# Substitutions in a minibinder against a helix-turn-helix transcriptional regulator

The target was a helix-turn-helix transcriptional regulator from Pseudomonadota.

Target sequence: MAKSYQIDDCPVARTLDLIGERWTLLLLRDLLLHGPRRFQDFQASLPGVAPNTLSARLKTMEDNGLVRREMYSERPPRLEYVLTDKGKSLGPVVKAMREWGSKHR

Starting binder sequence: MEEIEEKLKLVERAAERKDSPNASYVLNFNLEELYSEIKSVIPVDDSITDIFLKLMRKAKKDEYTKEEVFEFARKIRKAVFEQ

A model of the two together, with the target as the first chain:
Amino acid sequence: MAKSYQIDDCPVARTLDLIGERWTLLLLRDLLLHGPRRFQDFQASLPGVAPNTLSARLKTMEDNGLVRREMYSERPPRLEYVLTDKGKSLGPVVKAMREWGSKHR
Amino acid sequence: MEEIEEKLKLVERAAERKDSPNASYVLNFNLEELYSEIKSVIPVDDSITDIFLKLMRKAKKDEYTKEEVFEFARKIRKAVFEQ
């Protein structure tokens, strides 16, 4: 598990441990807006992200229970990333960020 | 106003994917985003709010159809762009 901020009893710090890495909130946003997404769909939405970085972020999100991989085709085998219930519960956080960002252009 | 049309298209796309995982949640998320965008640009009256509430209630119960979402989008486009 990634090292914590080492701040006692801080819910914001606990949240940042899960979603504070670069790109993670944008990946969540992508899934909230579009539903299930393939790896290349994320690349199209986020052209600035390196493939190794994207792979690492998705793995961390999966390890933290925010997304899961689901096979949507068996021939050829194809996978999509899908928000879990825990991942969906971050919807209000993403909404608040969008609202704040819209007001402070 | 381009942002409103973009968000309307996302609502319609969510309806196109009704059989996908999380479909009703994705629809509801996009409906909230669209409503917020409209409020930021024009005064929102009770008729627009009622149109949103009717579809949002169905989305929460997973009782909507694709046709209902496209009818919603038509009404919103008329109310926002043709008034």

All structures and effects on binding were computed from a model's assessment of the interface, and none was measured.

1. F29W+N30L+E32D was predicted to weaken binding greatly. In the starting binder's second helix, Phe29 lay against target Leu32, Leu33 and Gly91, Asn30 hydrogen-bonded to the backbone of target Leu33, and Glu32 formed a salt bridge with target Lys95. The mutant could not be placed reliably, and no single substitution could be blamed. The starting design remained the incumbent, the best so far and the parent of the next mutant.

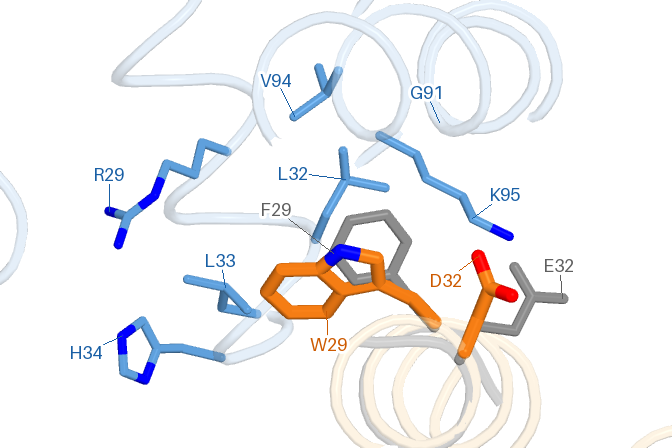
F29W and E32D laid onto the earlier pose, with old side chains gray, new ones orange, and target residues including Leu32, Leu33 and Lys95 blue. These views use one predicted model apiece and draw its polar contacts as dashes; some don't hold up in repeat predictions, and the text doesn't count them.

2. S20R was predicted to strengthen binding. Like serine, arginine at this binder loop position rested against target Pro36, but it also formed a salt bridge with Glu80 on a target strand. Its reach and positive charge probably explained the gain. This mutant became the incumbent.

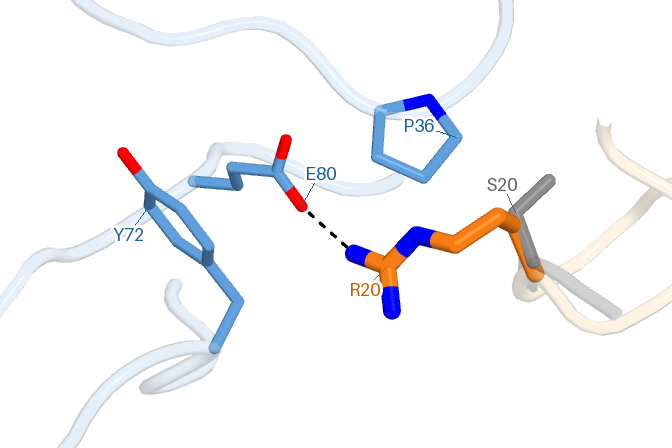
S20R beside target Pro36, Tyr72 and Glu80.

3. R20S+Y25F+I51L ranked level with the incumbent and was not retained. Binder Ser20 gave up the salt bridge to target Glu80. In the second helix, Phe25 kept tyrosine's packing against target Leu32 and Lys88 without its hydrogen bond to the Lys88 backbone, while binder position 51 stayed out of steady contact. Gains elsewhere may have offset the losses: binder Arg17 hydrogen-bonded to the backbone of target His34, and binder Val26 settled against target Gly35.

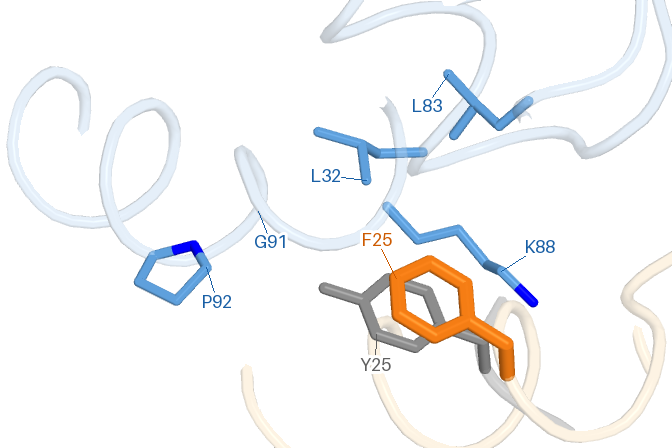
Y25F among target Leu32, Leu83, Lys88, Gly91 and Pro92.

4. With F29I, predicted affinity decreased, and the incumbent stood. The ring of binder Phe29 had nestled against target Leu32 and Leu33, whereas isoleucine only grazed them. Hydrophobicity alone was apparently insufficient, since the shorter, branched side chain did not cover this leucine pair.

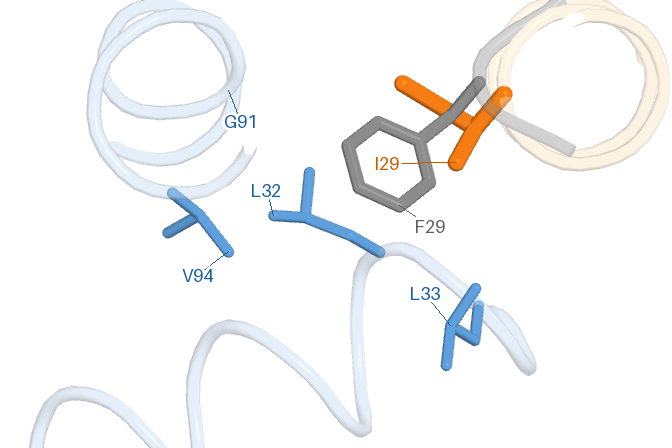
F29I facing target Leu32, Leu33, Gly91 and Val94.

5. R17F was expected to be a weaker binder and was set aside. Arg17, in the binder's first helix, had donated a hydrogen bond to the backbone of target Pro36. The phenyl ring has no such donor and found no lasting contact in exchange, suggesting that this position was better served by a long polar side chain.

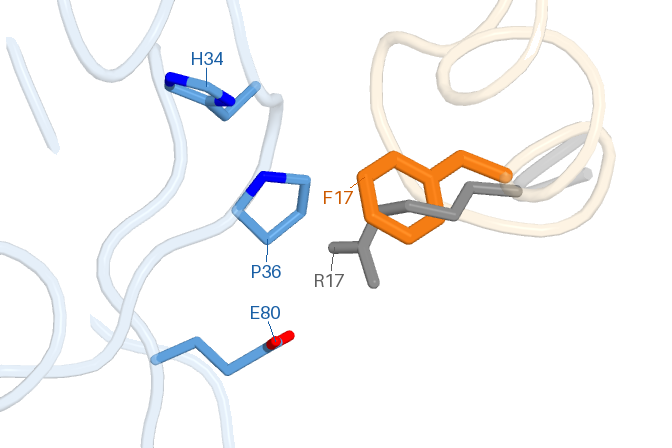
R17F near target His34, Pro36 and Glu80.

6. K7R+R20A+N30S ranked far lower and was discarded. Binder position 7 had no persistent contact before or after. Ala20 lost both target Pro36 and Glu80, Ser30 lost the packing and backbone hydrogen bond at target Leu33, and the binder adopted a different pose. Shortening two anchoring side chains together plausibly undid the original arrangement, although their effects were not separated.

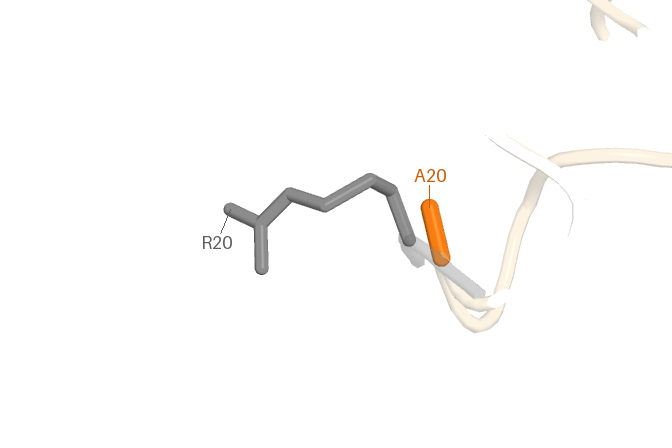
R20A, with the earlier binder laid onto the new pose and no target residue close enough to draw.

7. R17E+Y25M+E33K was predicted to impair binding and was not kept. Binder Glu17 lacked the hydrogen bond to target Pro36, and binder Lys33 lost the packing and salt bridge that glutamate had made with target Arg98. As the pose shifted, binder Met25 met another target surface (Leu58, Lys59, Glu62, Arg69 and Tyr81), and binder Pro21 left target Val82. Either charge reversal could have contributed, as could removal of the aromatic ring.

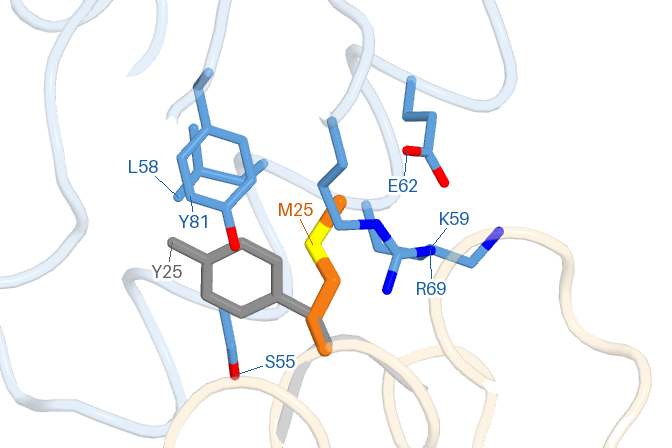
Y25M near target Leu58, Lys59, Glu62, Arg69 and Tyr81, with the earlier binder laid onto the new pose.

8. R20L decreased predicted affinity sharply, so Arg20 stayed. Leucine still touched target Pro36 but could not pair with target Glu80, and the binder shifted. The missing salt bridge seemed only a partial explanation, because serine also lacked it and had been tolerated in mutant 3. A bulky nonpolar group may have been less suitable than a small polar one near the carboxylate.

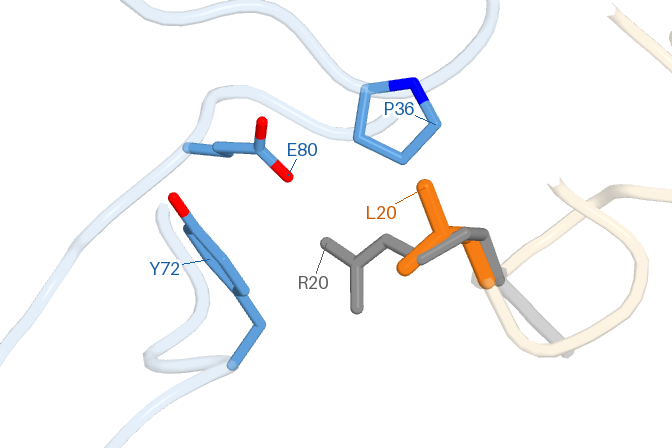
R20L beside target Pro36, Tyr72 and Glu80.

9. K7R+F29L+E32I was expected to be a much weaker binder and was dropped. It docked differently, with binder Leu29 against target Phe39 instead of the leucine pair, and binder Ile32 against target Leu79 in place of the Lys95 salt bridge. Binder position 7 again had no stable partner. The new nonpolar contacts apparently did not compensate for those the second helix had lost.

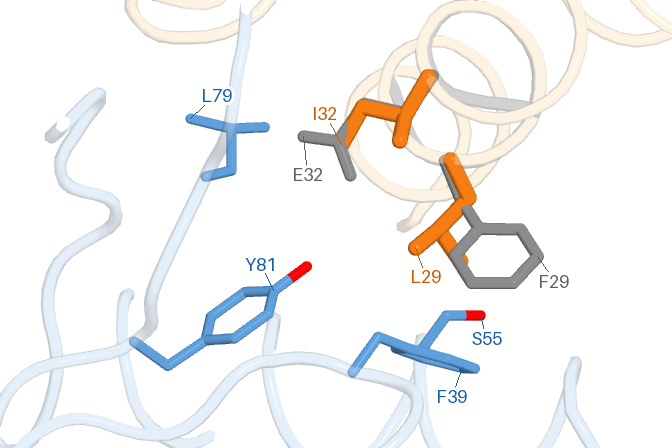
F29L and E32I near target Phe39, Ser55, Leu79 and Tyr81, with the earlier binder laid onto the new pose.

10. S47E left predicted affinity essentially unchanged and was not carried forward. Neither serine nor glutamate at this site in the binder's third helix engaged the target consistently, so the added charge presumably had little to act on.

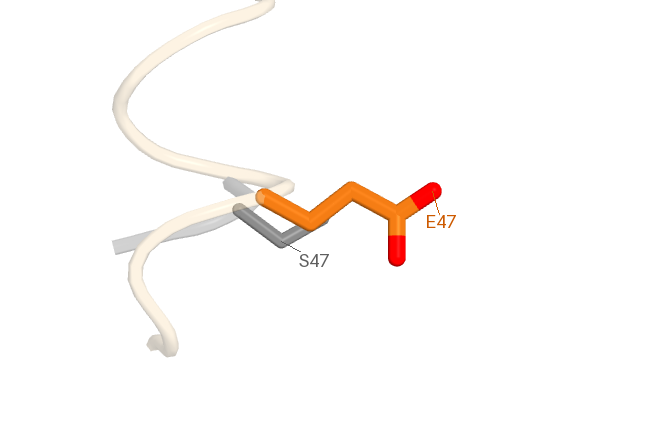
S47E, with no target residue close enough to draw.

11. E33Y ranked alongside the incumbent without replacing it. Binder Glu33 had both lain against target Arg98 and paired with its charge. Tyrosine gave up the salt bridge, preserved the packing and also reached target Leu33. The ring's broader surface may have roughly repaid the lost electrostatic attraction.

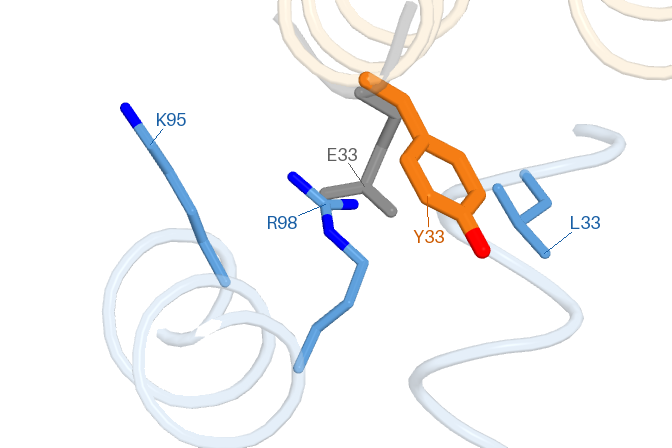
E33Y beside target Leu33, Lys95 and Arg98.

12. F29H was predicted to impair binding severely and was rejected. The binder took up another pose, in which His29 met target Phe39 rather than Leu32 and Leu33. Histidine is aromatic but smaller and more polar than phenylalanine, and probably matched the leucines poorly. Together with F29I, this suggested that the site needed both size and nonpolar character.

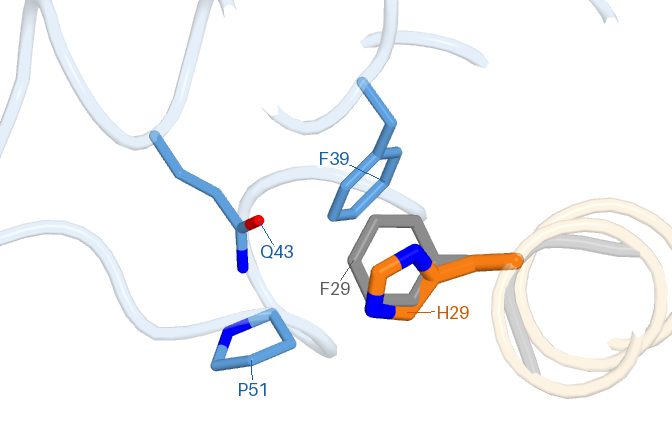
F29H near target Phe39, Gln43 and Pro51, with the earlier binder laid onto the new pose.

13. K7L had no appreciable effect on predicted binding and was not adopted. Neither side chain at this first-helix position held a target contact. Nearby binder Leu10 came to rest more fully against target Leu33 and His34, but the extra packing brought no evident benefit.

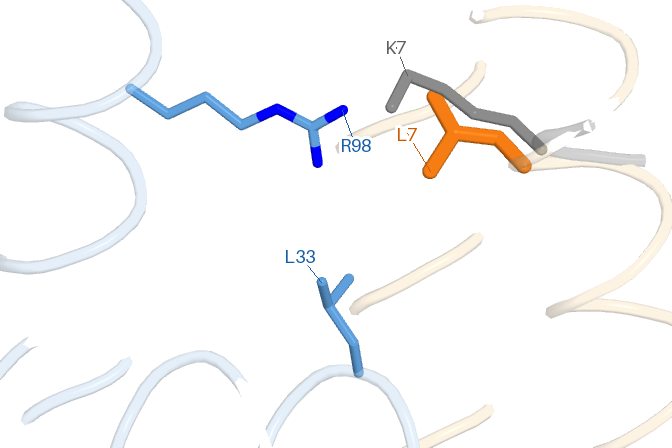
K7L with target Leu33 and Arg98.

14. For L10M+N22D+E32L, predicted affinity decreased steeply, and the incumbent was kept. Binder Leu10 had only brushed target Leu33 and His34, but Asn22 in the binder loop had hydrogen-bonded to target Lys88 and the Leu83 backbone, and binder Glu32 had paired with target Lys95. Aspartate lacks asparagine's amide donor and leucine has no charge, so either loss could have mattered. The mutant's placement was too uncertain to reveal new contacts.

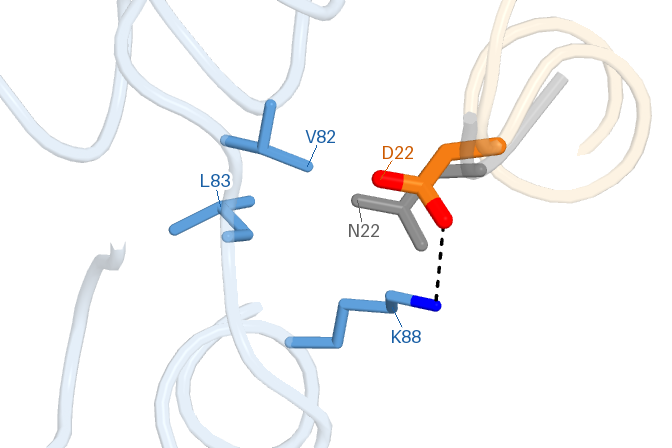
N22D with target Val82, Leu83 and Lys88.

15. R17L+V26S+N30I ranked much lower and went no further. Binder Leu17 lost the hydrogen bond to target Pro36 and only skimmed His34, while binder Ile30 stayed against target Leu33 without bonding to its backbone. Binder Ser26 replaced valine's light contacts along target Leu31 to Gly35 with a hydrogen bond to the Leu32 backbone. That new bond apparently could not make up for the combined losses.

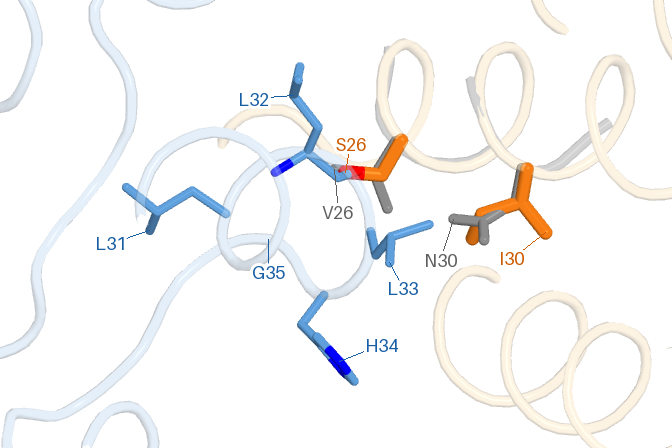
V26S and N30I along target Leu31, Leu32, Leu33, His34 and Gly35.

16. L10I+R20Q+E33N was predicted to weaken binding greatly and was discarded. Binder Ile10 remained marginal, just reaching target Leu33. Gln20 kept contact with target Pro36 but lost the Glu80 salt bridge, and Asn33 met target Arg98 through packing and a hydrogen bond instead of a charge pair. Binder Arg17 gained a bond to the backbone of target His34. Neutral amides may have been poor replacements for both charges at once, though no substitution was isolated.

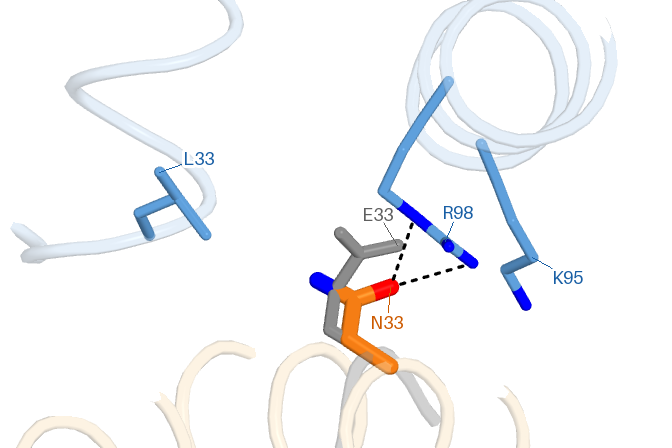
E33N beside target Leu33, Lys95 and Arg98.

17. R13E+Y25F+F81A was predicted to improve binding and became the incumbent. In the binder's first helix, Glu13 hydrogen-bonded to target His34, where arginine had found no regular partner. Phe25 still lay against target Leu32 and Lys88 without tyrosine's hydrogen bond, and position 81 in the binder's fourth helix had no sustained contact in either form. Binder Val26 gained packing against target His34, and binder Arg17 bonded to the His34 backbone, although it also approached the like charge of target Arg37. Closer engagement of His34 was a plausible cause, but credit could not be assigned to any one substitution.

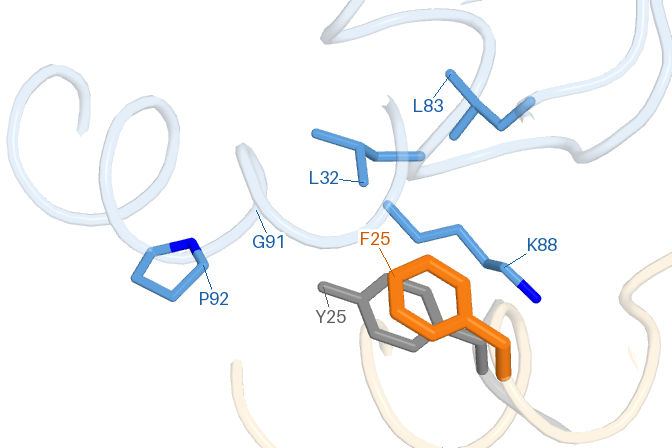
Y25F among target Leu32, Leu83, Lys88, Gly91 and Pro92.

18. R57K was expected to bind about as well as the incumbent and was not retained. The exchange preserved a positive charge in the binder's third helix, where neither residue made lasting contact with the target.

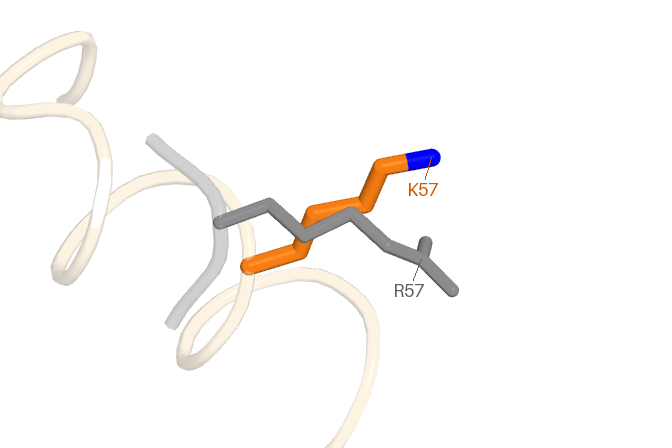
R57K, with no target residue close enough to draw.

The best design overall was mutant 17, which carried R13E+S20R+Y25F+F81A relative to the start. It ranked far higher than the starting design, and its interface was predicted with confidence.

Final binder sequence: MEEIEEKLKLVEEAAERKDRPNASFVLNFNLEELYSEIKSVIPVDDSITDIFLKLMRKAKKDEYTKEEVFEFARKIRKAVAEQ

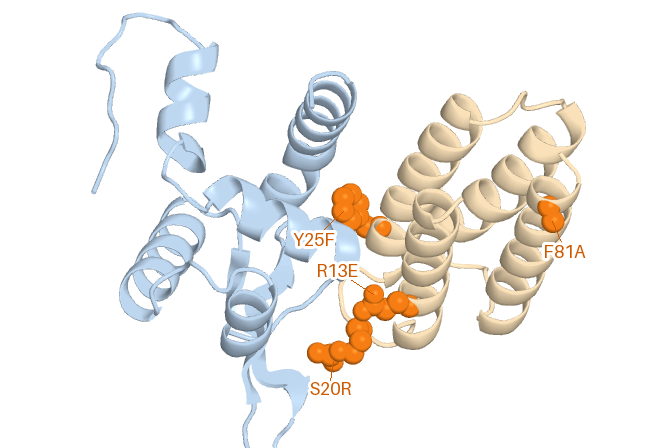
The final complex, with the target pale blue, the binder pale orange and side chains that differ from the start shown as orange spheres.

The predictions favored a binder that covered target Leu32 and Leu33 with aromatic side chains from its second helix. Phenylalanine was preferred at binder position 29, where isoleucine ranked lower and histidine far lower. Position 25 accommodated tyrosine or phenylalanine, suggesting that the ring mattered more than the hydroxyl. Beside these, the best design had Val26 against target His34 and Pro21 against target Pro36 and Val82.

Around this nonpolar center, the predictions favored long charged side chains and hydrogen bonds to the target backbone. Single substitutions supported arginine at binder positions 17 and 20, both of which engaged target Pro36 and Glu80 in the final model. Support came only from combined substitutions for binder Glu13 at target His34, Asn22 at target Leu83 and Lys88, Asn30 at target Leu33, and Glu32 at target Lys95. Binder position 33 accepted either glutamate or tyrosine against target Arg98.

The changes to avoid in the binder, by these predictions, were nonpolar replacements for Arg17 or Arg20, a smaller or more polar residue at position 29, and replacement of several charged or amide anchors together. Single substitutions at binder positions 7, 47 and 57, which lacked target partners, made little predicted difference.